Shaping a nanobody against Bacillus subtilis YwmC

The target is the uncharacterized protein YwmC, or possibly one domain of it: AEKTETEAKAPANVAVLLDASGSMAKRIDGVSKFNSAKKEISKFASSLPEGTQVKMSVFGSEGNNKNSGKVQSCEAIRNVYGFQSFNEQSFLNSLNTIGPTGWTPIAKALNEAKSSFDQLDAKGEKVVYLLTDGEETCGGNPIKTAKELQKDNITVNVIGFDYKEGYKGQLNAIAKVGGGEYFPAYTQKDVEKIFTQQSLMLSK

The starting nanobody is: EVQLVESGGGLVQPGRSLTLSCAASGFKTGILIGGWYRQAPGKQRELVAAILGDVTMYADSVKGRFTISRDNAKNSIYLQMNSLRPEDTALYYCAARRRGGRRDYWGQGTQVTVSS

The site centers on two helical stretches of the target, K43 to S47 and E192 to S203, together with loop residues L48 to E50, F86, K204 and the N-terminal tail. Numbering is sequential along each chain and follows no antibody scheme. Every structure and outcome here comes from prediction, and none has been measured. Each mutant carries one or two swaps in the nanobody and is compared with the incumbent, the best design so far.

What happens with G53->Y and M57->L, both in CDR2? The mutant ranks worse. In the starting nanobody, G53 has no lasting contact, while M57 lies against target L200, M201 and K204. The mutant cannot be placed reliably on the target, so contacts cannot tell us which swap is responsible.

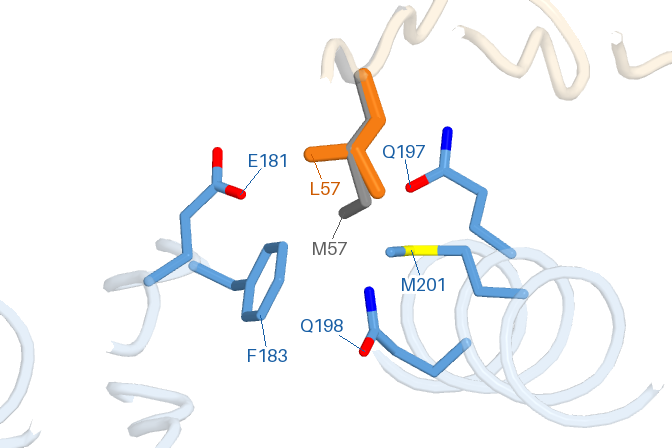
M57->L near target E181, F183, Q197, Q198 and M201, with the old binder laid onto the new pose, the old side chain gray, the new one orange and target residues blue. Dashes in these pictures mark polar contacts in a single prediction; some don't hold up in repeat predictions, and the text doesn't count them.

How do K28->G and I33->E in CDR1 fare? Computed binding goes down. Binder K28 has no steady partner, but I33 rests on target L200. Putting a carboxylate beside that leucine is a plausible cost, though the swaps come together and the new pose is uncertain.

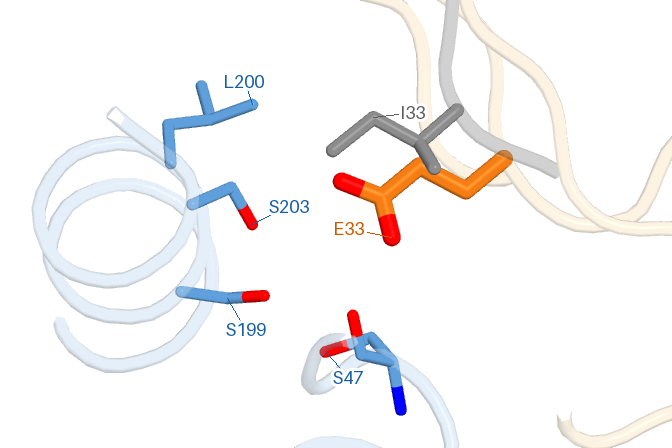
I33->E beside target S47, S199, L200 and S203.

What does M57->E do alone? It is expected to hurt. The methionine covers target L200, M201 and K204, and with glutamate no dependable pose emerges. This largely nonpolar patch probably offers too little to repay stripping water from a charged group.

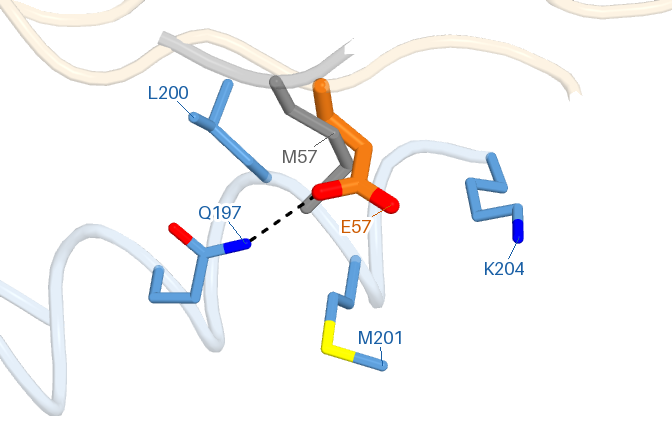
M57->E with target Q197, L200, M201 and K204.

What about I33->M with R102->W in CDR3? Predicted binding is about unchanged, and the starting design stays. Binder M33 keeps the contact with target L200 and adds S203. Binder R102 hydrogen-bonds to the backbone of target A45 and L48 and leans on F86, whereas tryptophan only grazes E50. The swaps may offset each other, or both may matter little.

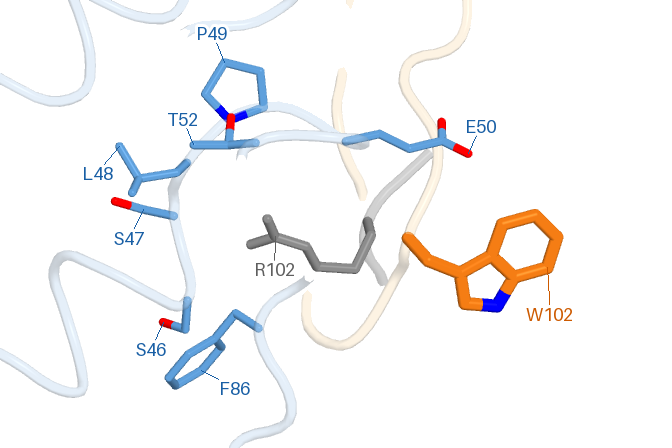
R102->W near target S46 to E50, T52 and F86.

How does I33->Y fare alongside R103->P in CDR3? The predicted effect is negative. The old side chains touch target L200 and E50, respectively, and the mutant has no trustworthy pose. Tyrosine brings a hydroxyl toward a nonpolar surface and proline restricts the loop backbone, so either could be the cause.

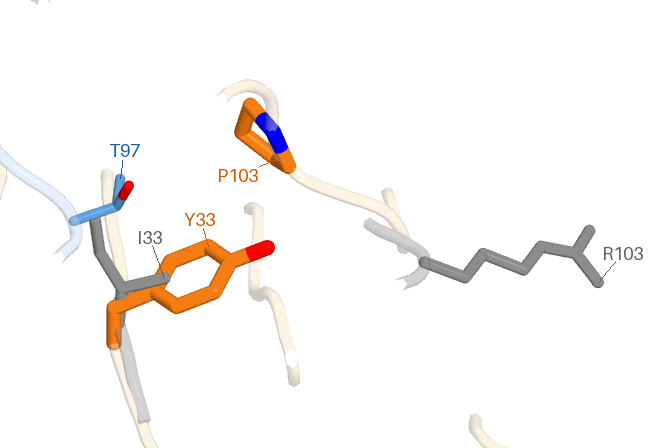
I33->Y and R103->P with target T97, the old binder laid onto the new pose.

What comes of G53->R with G101->S in CDR3? The mutant ranks better and becomes the incumbent. Where glycine had no partner, binder R53 forms a salt bridge with target E192 and a hydrogen bond to T196, despite the like charge of target K43 nearby. Binder position 101 has no stable contact before or after, while I33 and R103 lose their packing. The new polar contacts suggest that arginine is responsible, but it is not tested alone.

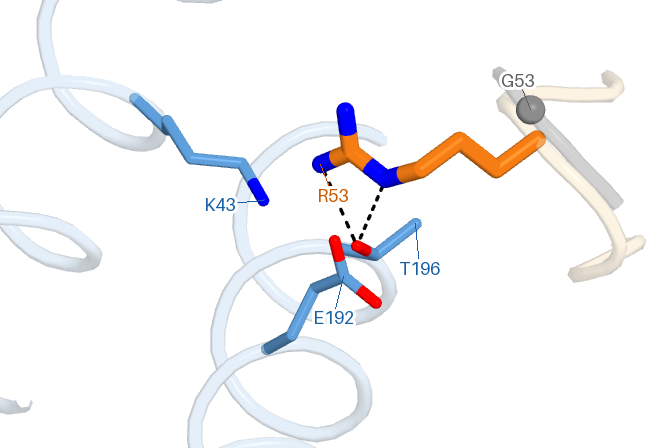
G53->R among target K43, E192 and T196.

And G30->S with I33->F in CDR1? Computed binding goes up sharply, and both swaps are carried forward. In the previous incumbent, I33 only skims target S47, L200 and S203, whereas phenylalanine sits against L200 and S203. Binder position 30 has no steady contact either way. Elsewhere, binder L52 reaches target S47 and binder D104 hydrogen-bonds with target E50, while binder R45 loses a salt bridge to target E5. The larger nonpolar ring plausibly fills space that isoleucine leaves open, although S30 could contribute through loop shape.

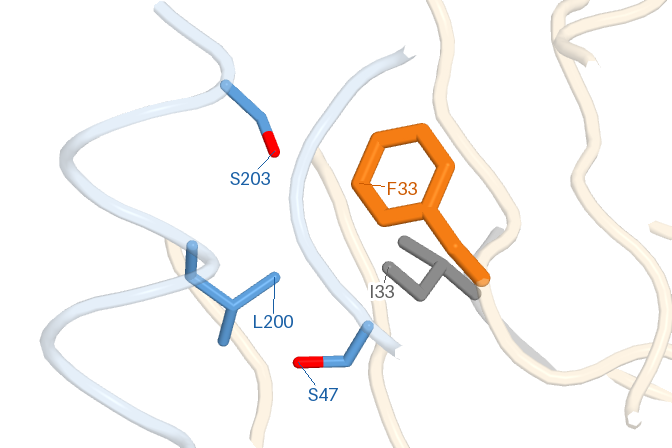
I33->F beside target S47, L200 and S203.

What follows from M57->S with R102->Q? Predicted binding is reduced. Serine retains target L200 but no longer reaches M201 or K204. Glutamine hydrogen-bonds to the backbone of target A45, L48 and F86, so a reasonable reading is that these bonds do not make up for the packing lost at binder position 57.

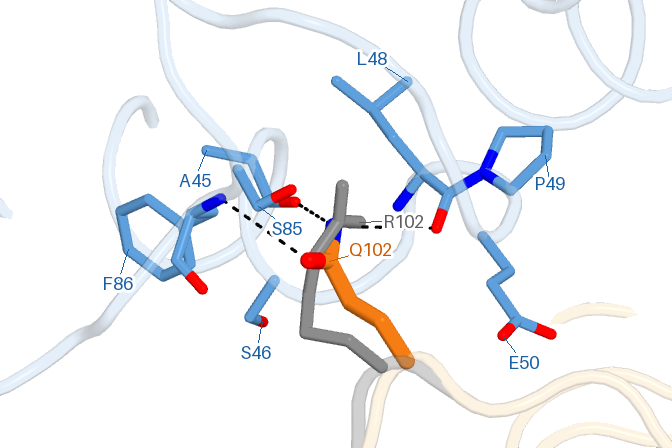
R102->Q with target A45, S46, L48 to E50, S85 and F86.

How does M57->K fare by itself? It ranks far worse. Lysine still lies along target L200 and M201 and adds hydrogen bonds to the backbone of L200 and S203, but it loses K204. In the binder framework, Y37 loses its bond to target S203, and L47 its contact with target K204. A charge on this patch seems to unsettle the neighboring interface, even when the side chain is long enough.

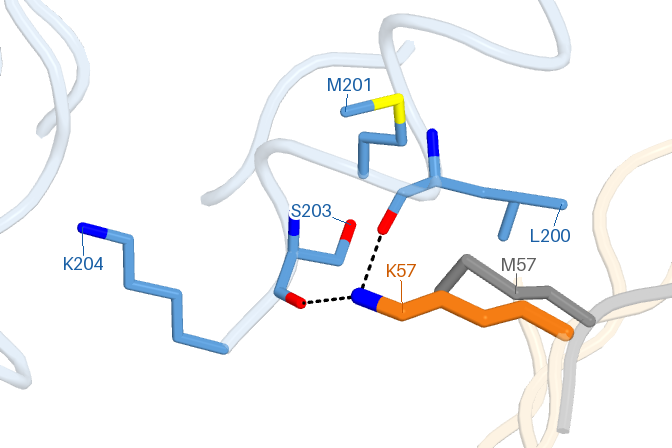
M57->K with target L200, M201, S203 and K204.

What does V55->I in CDR2 do? Predicted binding is slightly improved, and this mutant takes over as incumbent. Valine touches target T196 and L200, and isoleucine adds K193 and Q197. Its extra carbon appears to extend the packing along the same face of the helix.

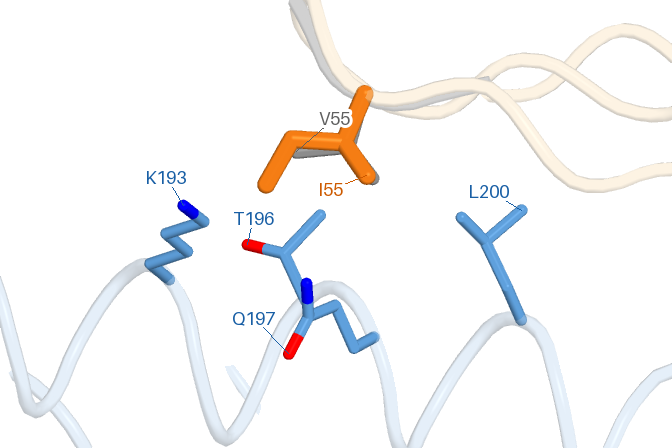
V55->I along target K193, T196, Q197 and L200.

What about L32->S in CDR1 with A50->F in CDR2? Computed binding falls steeply. In the incumbent, L32 rests on target S47 and A50 just brushes target L200, while the mutant finds no reliable placement. A bulky ring may not fit where alanine sits, though the loss of leucine could also count.

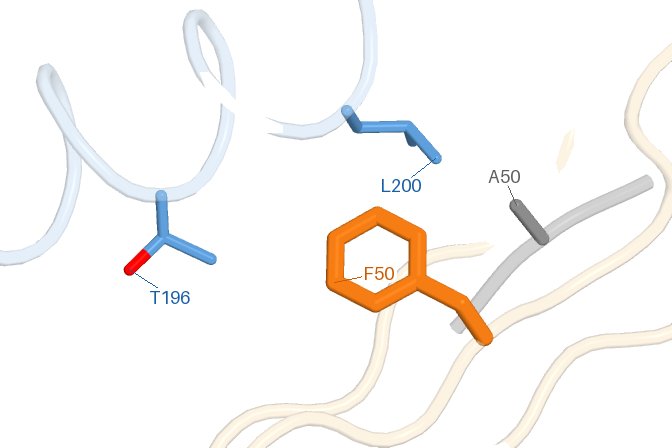
A50->F near target T196 and L200.

How do R53->Y and I55->V fare together? The pair is expected to hurt. Arginine hydrogen-bonds to target T196 and the backbone of K43, whereas tyrosine makes only glancing contact there. Valine gives up target K193 and Q197. That reversal undoes a slight gain, and the missing hydrogen bonds probably add to the cost.

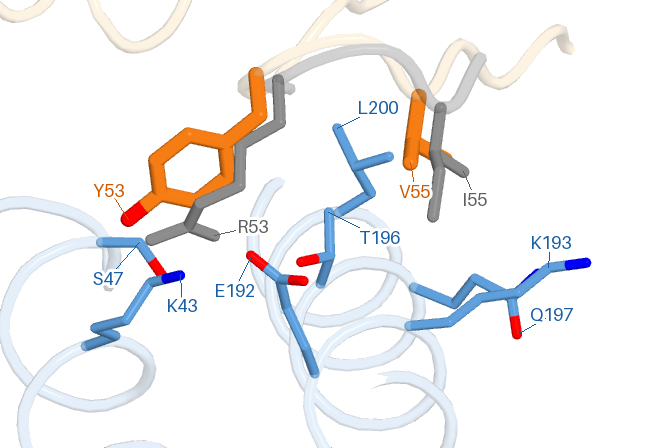
R53->Y and I55->V with target K43, S47, E192, K193, T196, Q197 and L200.

What happens with F33->H and M57->L? The predicted effect is strongly negative. Both old side chains press on target L200, and between them they also cover M201, S203 and K204. The mutant's pose is too uncertain to read. A smaller, more polar ring and a shorter, branched chain could each suit this patch less well.

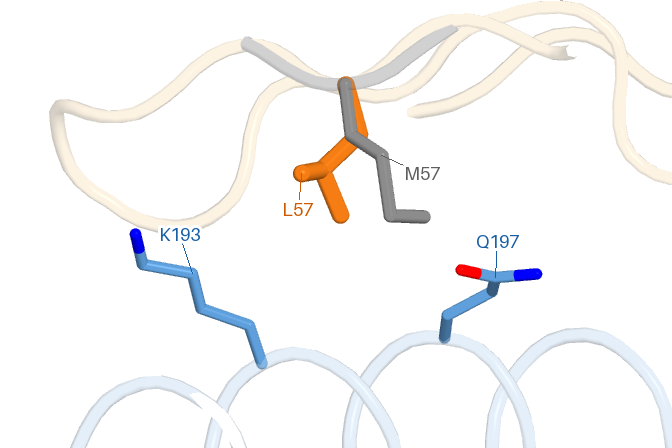
M57->L near target K193 and Q197, the old binder laid onto the new pose.

And I55->S with R102->Y? The mutant ranks about level with the incumbent, which stays. Serine keeps only faint contact with target T196, Q197 and L200. Tyrosine trades arginine's bonds to the backbone of target L48 and P49 for packing on S46, F86 and N87 and a bond to the E88 backbone. A gain there may balance a loss on the helix.

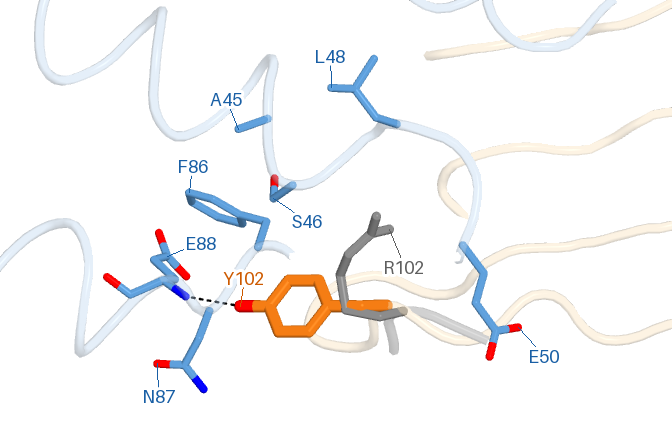
R102->Y with target A45, S46, L48, E50 and F86 to E88.

What does L32->E do alone? Computed binding hardly moves, and the swap is not kept. Glutamate has less contact with target S47 than leucine does, while binder Q39 and K43 gain hydrogen bonds to target T6. The leucine seems dispensable, which points toward A50->F as the likelier problem in the earlier pair without proving it.

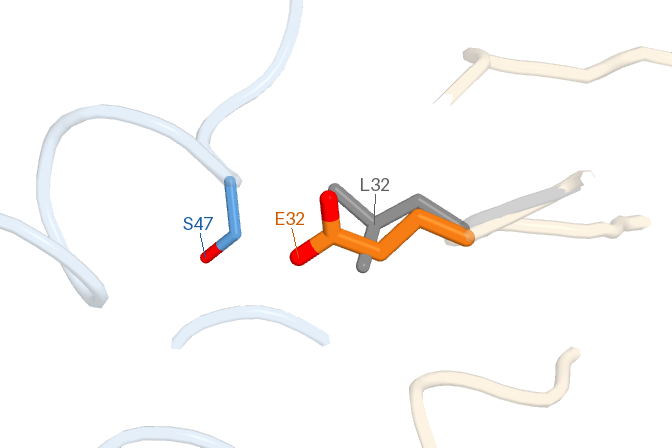
L32->E beside target S47.

What comes of F33->Y with M57->L? Predicted binding is reduced. Tyrosine still meets target L200 and S203, and leucine still meets L200, M201 and K204. The partners are the same, so these contacts do not explain the drop.

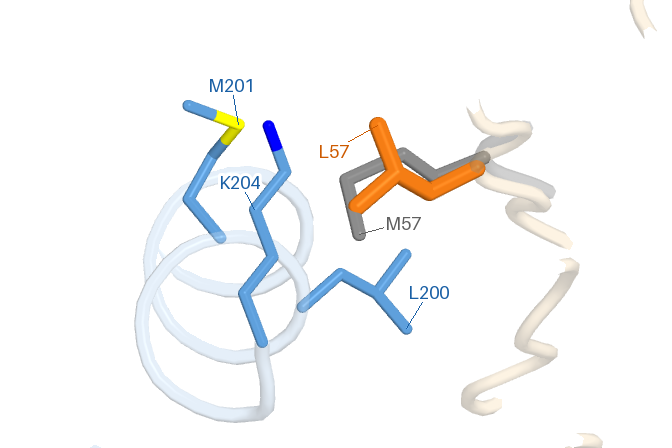
M57->L with target L200, M201 and K204.

How do R97->N and R102->H in CDR3 fare? This mutant ranks worse. Binder R97 hydrogen-bonds to the backbone of target S47, and the shorter asparagine merely brushes S46 and L48. Histidine preserves the bonds to the backbone of target L48 and P49 and adds packing on L48 and F86. Lost reach at binder position 97 is therefore the likelier cause, though it is not isolated.

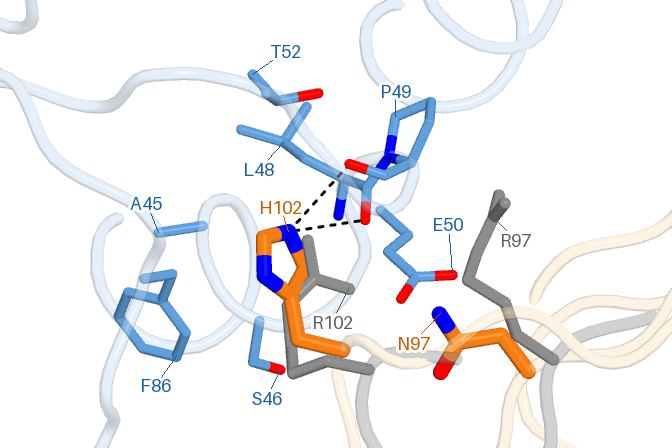
R97->N and R102->H with target A45, S46, L48 to E50, T52 and F86.

Which design comes out best? It carries G30->S, I33->F, G53->R, V55->I and G101->S, ranks far better than the start, and has a confidently predicted interface.

Its sequence is: EVQLVESGGGLVQPGRSLTLSCAASGFKTSILFGGWYRQAPGKQRELVAAILRDITMYADSVKGRFTISRDNAKNSIYLQMNSLRPEDTALYYCAARRRGSRRDYWGQGTQVTVSS

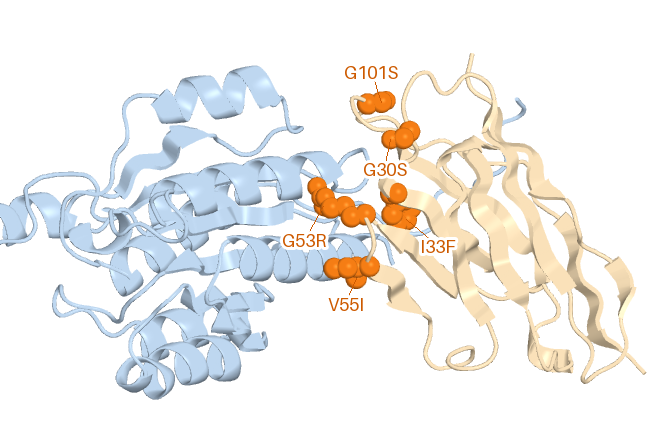
The whole final complex, with the target pale blue, the binder pale orange and the side chains that differ from the start as orange spheres.

What does this target want from a binder? The predictions favor nonpolar cover around target L200, supplied by binder F33, L52, I55 and M57. They prefer phenylalanine at 33, methionine at 57 and, narrowly, isoleucine over valine at 55. Beside these, framework Y37 bonds to the backbone of target S203, and framework L47 rests on target K204.

Around that core, the predictions favor long hydrogen-bond donors: binder R53 reaching target T196 and the K43 backbone, and binder R97 reaching the backbone of target S47. Binder D104 adds bonds to target E50. Binder positions 32 and 102 look more tolerant, while S30 and S101 are carried along without steady contacts.

The clearest thing to avoid, for predicted binding, is a charge of either sign at binder position 57. Paired swaps also argue, less firmly, against serine or leucine at 57, polar groups at 33, tyrosine at 53, a bulky ring at 50 and a shorter side chain at 97.